This post follows one small protein, a 63-residue binder, through a series of edits against a winged helix-turn-helix domain-containing protein from Rhodococcus. Each trial changes the incumbent, the best design so far, at one or two positions. Every structure and every outcome here is a model's prediction, not a measurement, and experiments could disagree.

Target: MSTIVAIGAKSEFLRYLHESLGDLGHTLVLSAPGENARRAVAAQHPEVILLDWMSVDRAAMGQLEQLRAWTEAPVVVLSDDDEVSAMVMAFDHGAYDYMIKPCAIDELAARVRAAQRRRAPRRTCSHVVETASFSVDLGTRSVTKNGREVRLTATEWKLLEVLIRQRGVTVSWRTLLCAVWGPTYANEVHYVRIYLHRLRQKLERDPYRPRHLLTQSRRGYRFEL
Starting binder: MSPRRRRLRRLFTRIVFALLDNGYTEDEAFAWFRARIVPPGSPNADMRGDADEIIRAIYAAAR

In silico complex, binder last:
């Protein structure tokens, strides 16, 4: 039995989703936003959340942030807005997927099933990166040093992940800022420096003589094995 | 390169990293962009080549 919580204002669209996904074997629980949504998520323990946005604005981002605080369940955003910047904002605030309304039921059902599979713990990981000083598992989002787990904040992890995924290549300051903090922070170069220093403190054998998290003068940073 | 194209390439890059982070395969990322960003006849249809290039580059780096 798979349970989905669909959050949004009452509409013919949400009713249509309730019937259509129900016909495909999913149990949908419809909820208004806010306190009702919090209660529904807590009571239902949904495998996937559908978030029906009326507009892409600060309130919509707040809804998504609240959901991420309440649950680890993947959130699929449904929106009329087909602007690429709206999609980036949804992903930046933790969306699993962004679907443009009206969407084909078969496509939505496929995305719901994919999101459900992502909730299950991964049993194998093909994305382990090993260095002389530490080990990073991109699949489990974990780091070990000397056989012990090293805790990273979400921002520290995202910075490390961007650098590791482009290892051996210098990543510019602007690319890092946009990828980790979003366009609002694109000119806040000091954030990269602060967080890179924190990563070096946690991961390098000598944070003042880094071997893996390297500065490329005036260009950016590079990860080396 | 035009200011529009440069802006869209930056946005595409951010989306591709998010799709990778959410566990989408390379083939799923191609399909995602085709359905949502660069479908035929859409305002950004001319950017399909740019999207494909960015997807390939990021997924290759992730291997």
């Amino acid at each position: 039995m798979s349970t989905i919580v669909a959050i949004g204002a009452k509409s013919e669209f949400l009713r249509y989703l309730h019937e259509s996904l129900g016909d495909l074997g999913h149990t949908l629980v419809l909820s208004a936003p806010g306190e009702n949504a919090r209660r529904a998520v807590a009571a239902q323990h949904p495998e996937v959340i559908l978030l029906d946005w009326m507009s892409v604005d600060r309130a919509a981002m707040g809804q998504l942030e609240q959901l991420r605080a309440w649950t680890e369940a993947p959130v699929v955003v449904l929106s009329d807005d087909d602007e690429v910047s709206a999609m980036v904002m949804a992903f930046d605030h933790g969306a699993y997927d962004y679907m443009i309304k009206p969407c084909a039921i078969d496509e939505l059902a496929a995305r719901v099933r994919a999101a459900q599979r992502r909730r299950a713990p991964r049993r194998t990981c093909s994305h382990v990166v090993e260095t002389a000083s530490f080990s990073v598992d991109l699949g489990t989002r974990s780091v070990t040093k000397n056989g012990r787990e090293v805790r990273l904040t979400a921002t520290e992890w995202k910075l490390l992940e961007v650098l590791i995924r482009q290892r051996g290549v210098t990543v510019s300051w602007r690319t890092l800022l946009c990828a980790v903090w979003g366009p609002t922070y694109a000119n806040e170069v000091h954030y990269v420096r602060i967080y890179l220093h924190r990563l070096r403190q946690k991961l390098e054998r000598d944070p003042y003589r880094p071997r893996h998290l390297l500065t490329q003068s005036r260009r950016g940073y590079r990860f080396e094995l | 390169m035009s200011p529009r194209r440069r802006r869209l390439r930056r946005l595409f890059t951010r989306i591709v990293f998010a799709l990778l982070d959410n566990g989408y395969t390379e083939d799923e990322a191609f399909a995602w962009f085709r359905a949502r960003i660069v479908p035929p006849g859409s305002p950004n249809a001319d950017m399909r080549g740019d999207a494909d290039e960015i997807i390939r580059a990021i997924y290759a780096a992730a291997r």

The binder sits against a target helix that offers V84, S85, M87, V88, F91 and D92. Beside it lie a loop with A95 and Y96, a strand running from D97 to I100, and two arginines, R111 and R118. This is a greasy strip with charge at its edges. The binder covers it with its first two helices and the loop between them. From helix 1, L8, L11, F12, I15, A18 and L19 lie along the greasy strip, while R14 forms a salt bridge with D92. From helix 2, E28 pairs with R118, W32 rests on M87 and F91, and R36 pairs with D97. Helix 3 is mostly out of contact.

Trial 1 is A62S, near the end of helix 3, where the alanine has no steady contact with the target. Against the incumbent, A62S likely ties on binding, so the starting design stays. The backbone at S62 now hydrogen-bonds to the target's Q166, but one bond at the rim probably adds little.

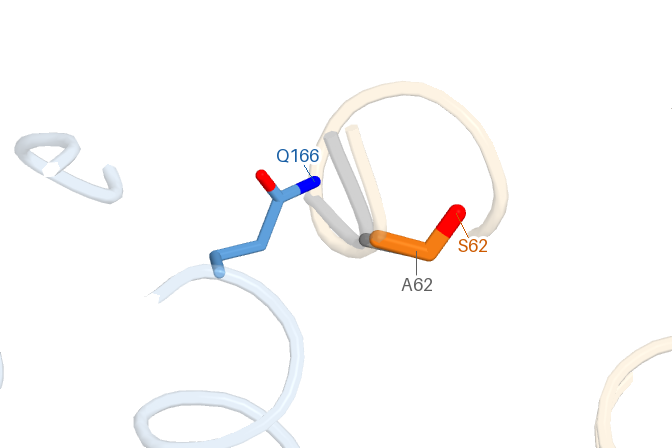
A62S with the target's Q166, the old binder laid onto the new pose; old side chain gray, new one orange, target residues blue. Only one of the repeated predictions is pictured each time, with dashes for its possible hydrogen bonds; some don't hold up in repeat predictions, and the text doesn't count them.

Trial 2 is Y24D, in the loop between helices 1 and 2. Y24 lies on the target's Y96, and its side chain hydrogen-bonds to the Y96 backbone and to D97. The predicted outcome of Y24D is a severely destabilized complex, and the incumbent stays. The model no longer settles on a pose it trusts. Aspartate gives up the aromatic ring and brings a negative charge close to D97, which probably repels it.

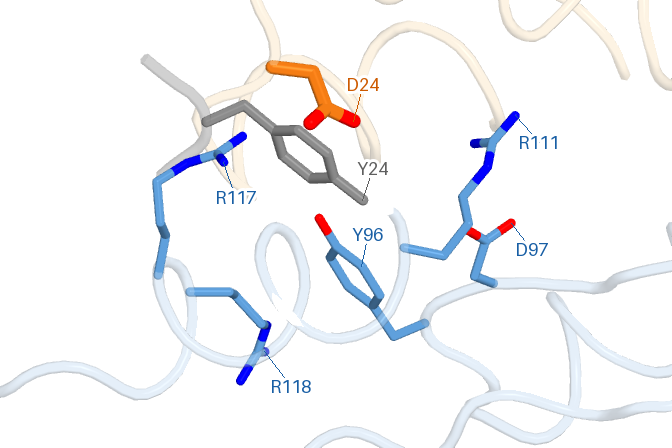
Y24D, with the target's Y96, D97, R111, R117 and R118.

Trial 3 is D21N, near the end of helix 1, where the aspartate makes no steady contact. D21N, applied to this binder, is predicted to yield a far looser binder of the target, so it is not kept. The pose is again unreliable. The edit removes a negative charge and barely alters size, but the contacts do not explain so large a drop.

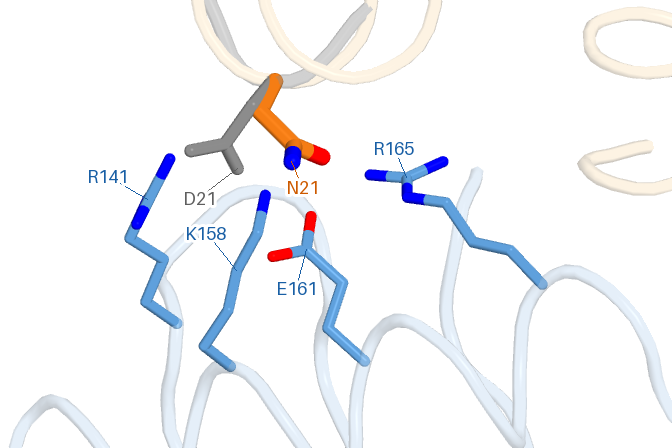
D21N laid onto the earlier design's pose, with the target's R141, K158, E161 and R165.

Trial 4 returns to the loop with Y24F, which keeps the ring and removes the hydroxyl that took part in the hydrogen bonds to Y96 and D97. On this prediction, Y24F would make binding stronger, and it becomes the incumbent. F24 still lies against Y96 and D97, the pose shifts, and the binder's F17 now touches W181. A plausible reading is that the ring matters more here than the hydroxyl, which may be costly to bury.

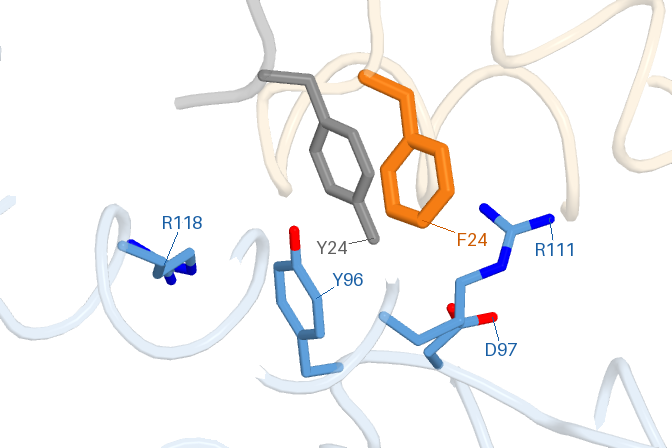
Y24F, with the target's Y96, D97, R111 and R118.

Trial 5 pairs F17L with I37V. F17, midway along helix 1, touches W181; I37, in helix 2, sits on V84 and M87. The binder with both edits should bind the target about as avidly as the incumbent, which stays. L17 has no steady contact, V37 keeps only M87, and the neighboring R36 also lets go of M87. These contacts look expendable in the model, at least when the replacements stay greasy.

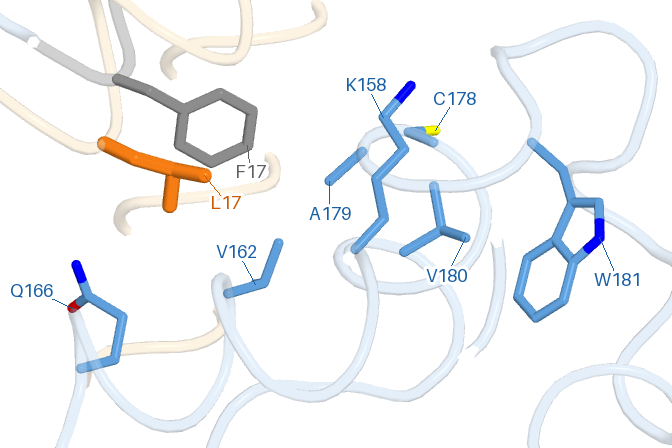
F17L, with the target's K158, V162, Q166, C178, A179, V180 and W181.

Trial 6 is L11V, in helix 1, where L11 rests on V84 and V88 in the heart of the greasy strip. Against the incumbent, L11V likely loses on binding by a wide margin, and it is dropped. No trustworthy pose remains. Valine is shorter than leucine, so it may not fill the space against the target helix.

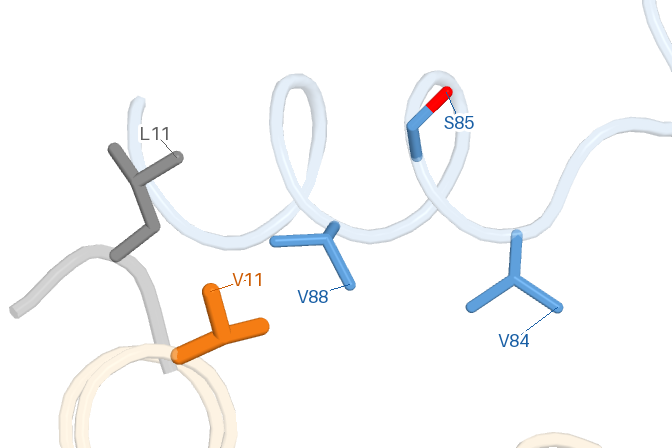
L11V, with the target's V84, S85 and V88.

Trial 7 combines F17Q with I54V. F17 touches W181, while I54, in helix 3, has no steady contact. The predicted outcome of the pair is a badly destabilized complex, and the incumbent stays. The model finds no pose it can stand behind. Glutamine swaps a greasy ring for a polar chain, but with two edits made together, neither can be singled out.

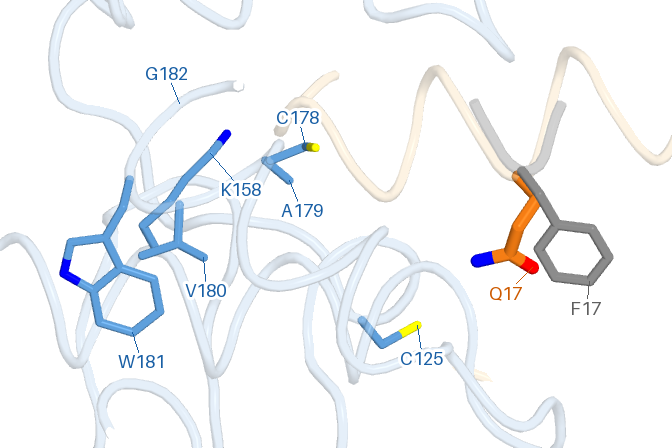
F17Q, with the target's C125, K158, C178, A179, V180, W181 and G182.

Trial 8 is L8M, early in helix 1, where L8 only grazes V84. L8M, applied to this binder, is predicted to yield a binder roughly equivalent to the incumbent, which stays. M8 settles more firmly on V84 and L11 picks up S85, while F17 loses W181. Methionine is also greasy, so a near-even trade is unsurprising.

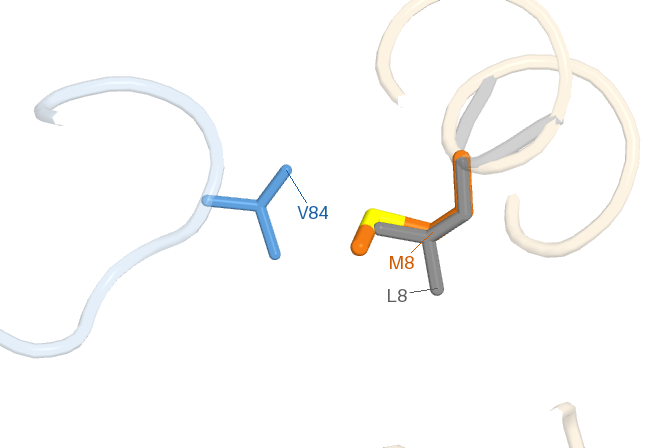
L8M with the target's V84, the old binder laid onto the new pose.

Trial 9 pairs L11E with D21A. L11 rests on V84 and V88; D21 only grazes R118. On this prediction, the two edits together would make binding stronger, and both are carried forward. E11 lies along V84, S85 and V88, A21 touches nothing steadily, and F17 loses W181. Glutamate is longer than valine, so its chain may still reach across the greasy patch, but the contacts do not show which edit brings the gain.

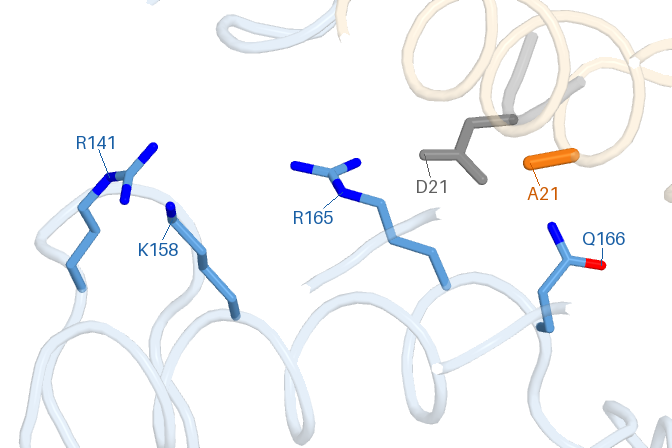
D21A, with the target's R141, K158, R165 and Q166.

Trial 10 is R14Q, in helix 1, where R14 lies on V88 and forms a salt bridge with D92. The binder with R14Q should bind the target less avidly than the incumbent, so the arginine stays. Q14 keeps V88 but, being uncharged, cannot form the salt bridge. New contacts from R10 to Y191 and from F17 to W181 apparently do not make up for it.

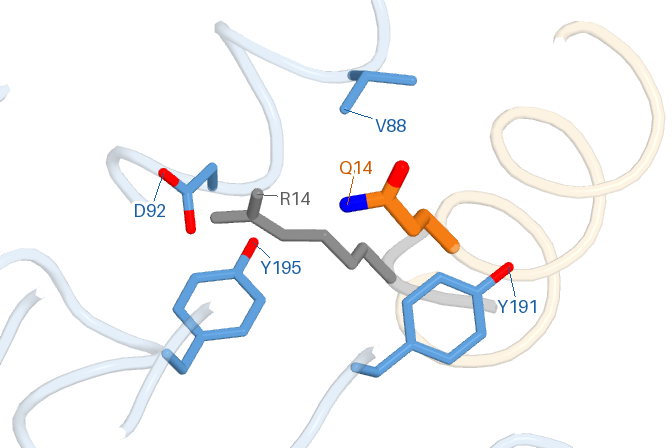
R14Q, with the target's V88, D92, Y191 and Y195.

Trial 11 is P3A, at the start of helix 1, where the proline touches nothing on the target. Against the incumbent, P3A likely ties on binding, and the incumbent stays. A3 has no contact either, which fits a position away from the interface.

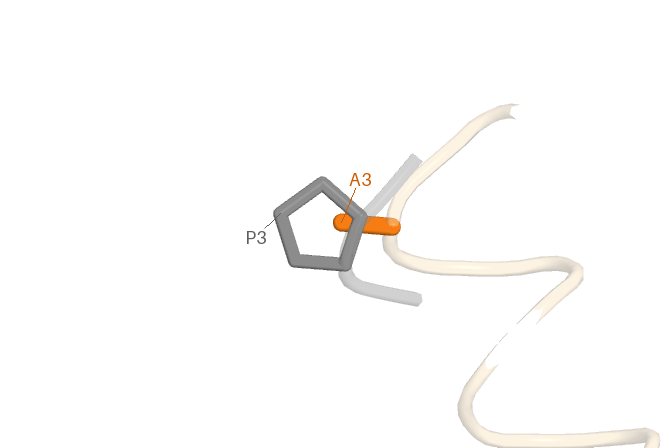
P3A, with no target residue close enough to be drawn.

Trial 12 is D52A, in helix 3, another residue without a steady target contact. The predicted outcome of D52A is a complex about as stable as before, so nothing is carried forward. A52 is equally remote, and losing this charge seems to matter little.

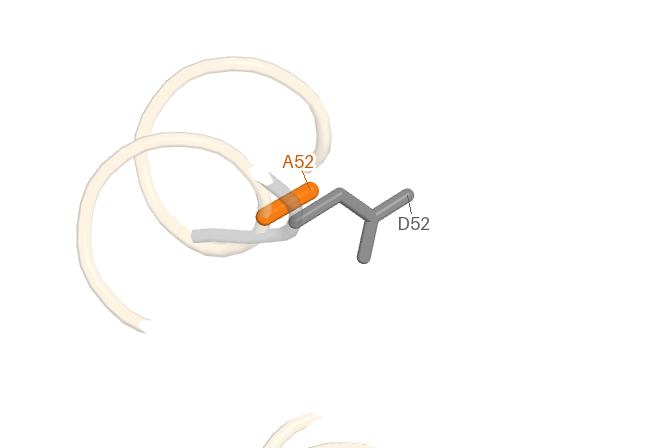
D52A, with no target residue close enough to be drawn.

Trial 13 is R9K, in helix 1, where R9 has no steady contact. R9K, applied to this binder, is predicted to yield a binder about equivalent to the incumbent, which stays. K9 is also without contact and keeps the positive charge. Elsewhere, R14 now comes near the target's K158, a pairing of like charges, with no clear effect on the outcome.

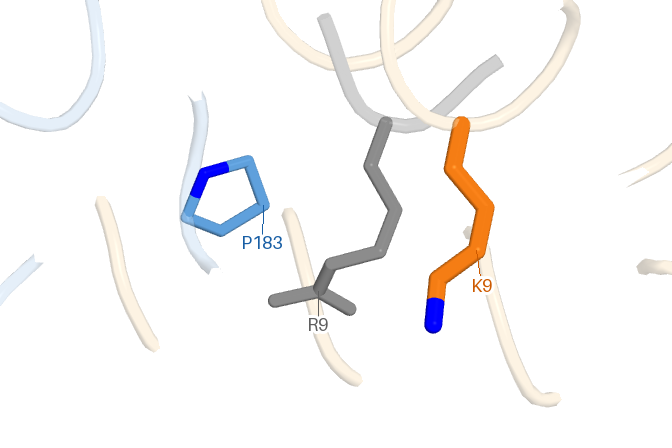
R9K, with the target's P183.

Trial 14 is N22D, at the end of helix 1. The N22 side chain hydrogen-bonds to the backbone of A95 and Y96 and also lies against Y96. On this prediction, N22D would make binding much weaker, and the asparagine stays. The confident pose is gone. Aspartate is nearly the same size but carries a negative charge, which probably suits those backbone bonds less well.

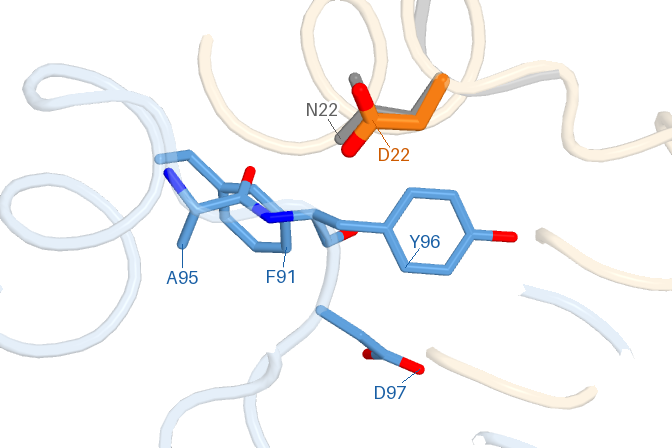
N22D laid onto the earlier design's pose, with the target's F91, A95, Y96 and D97.

Trial 15 is T13V, in helix 1, where the threonine has no steady target contact. The binder with T13V should bind the target far less avidly than the incumbent, which stays. The model loses its grip on the pose. The two side chains are similar in size but differ in polarity, and nothing in the contacts accounts for the fall.

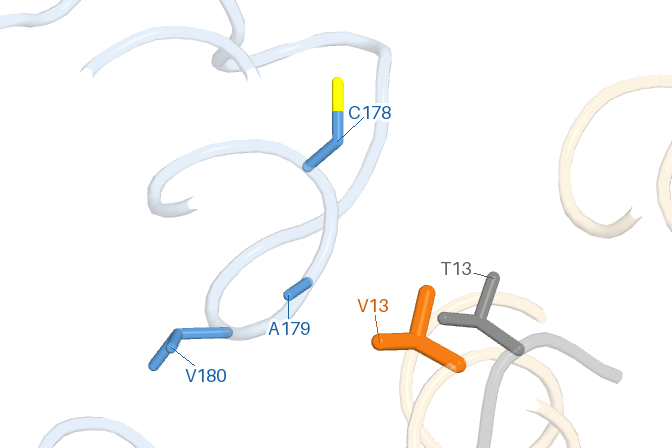
T13V, with the target's C178, A179 and V180.

Trial 16 pairs R14P with N44F. R14 holds V88 and the salt bridge with D92; N44, in the loop between helices 2 and 3, barely reaches V84. Against the incumbent, the pair likely loses heavily on binding and is dropped. P14 keeps V88 but not the salt bridge, and F44 gains V84. Meanwhile L8 loses V84, E11 loses V88 and R36 loses I100. Proline tends to disrupt helices, which may contribute, though the edits were not tested apart.

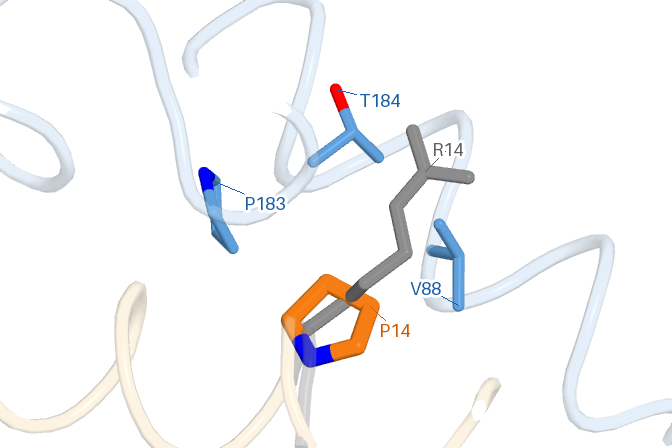
R14P with the target's V88, P183 and T184, the old binder laid onto the new pose.

Trial 17 is F17R, in helix 1, where F17 now rests on A179. The predicted outcome of F17R is a more stable complex with the target, and it becomes the incumbent. R17 makes no steady contact, so the gain does not come from a visible new interaction. The phenylalanine's contact was evidently not essential in the model, but why arginine improves on it is unexplained.

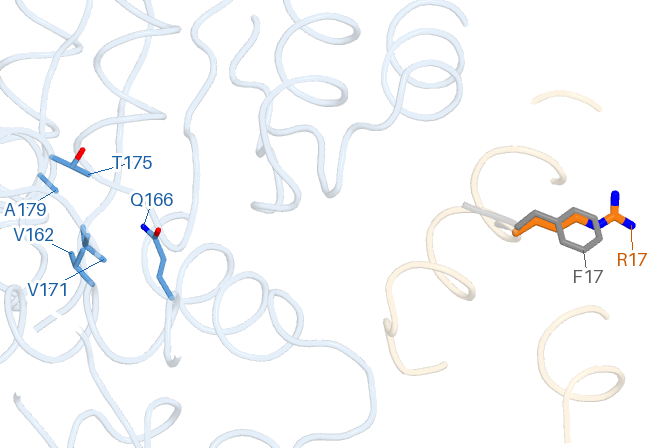
F17R, with the target's V162, Q166, V171, T175 and A179.

Trial 18 is F24L, back in the loop, where F24 lies against Y96, D97 and R111. F24L, applied to this binder, is predicted to yield a looser binder of the target, so the phenylalanine stays. L24 only skims Y96. Leucine is greasy but lacks the broad, flat ring, which probably explains the lost contacts.

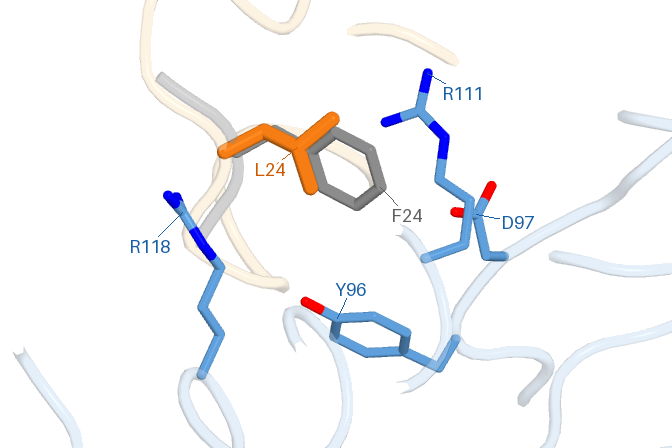
F24L, with the target's Y96, D97, R111 and R118.

The overall best is therefore the binder carrying Y24F, L11E, D21A and F17R, predicted to bind far better than the starting design.

Final binder: MSPRRRRLRREFTRIVRALLANGFTEDEAFAWFRARIVPPGSPNADMRGDADEIIRAIYAAAR

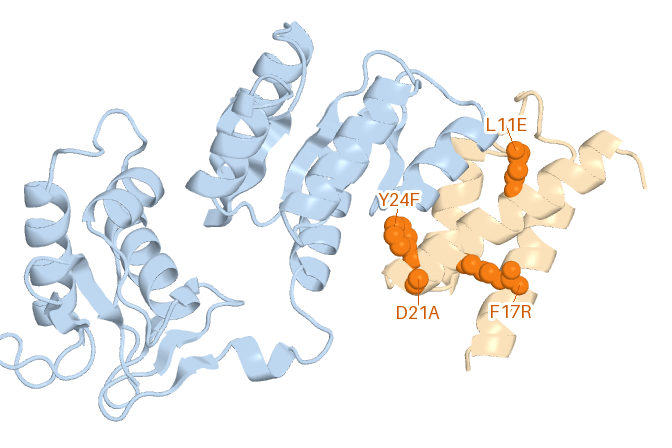
The whole final complex, target pale blue and binder pale orange, with the side chains that differ from the start as orange spheres.

What does this target want from a binder? The predictions favor a flat, nonpolar aromatic at position 24, against Y96 and D97: phenylalanine beats tyrosine and leucine there, and aspartate fares very badly. They favor a neutral asparagine at 22 for the backbone of A95 and Y96, and a positive arginine at 14 to pair with D92. At 11, a side chain long enough to span V84 and V88 seems wise. Valine does poorly and glutamate is tolerated, though its own share of the gain is unknown.

The rest of the interface was not tested directly, but its contacts suggest keeping greasy residues at 12, 15, 18 and 19, W32 over M87 and F91, E28 for R118, and R36 for D97. Positions 8 and 37 appear to accept modest greasy swaps, the latter seen only alongside F17L.

Avoid a negative charge at 22 or 24, and be wary of proline at 14. Take care, too, at positions without contacts. T13V and D21N are both predicted to be very harmful, yet D21A sits comfortably in the best design, and arginine at 17 helps without touching anything steadily. A contact list is a useful guide to this site, but not a complete one.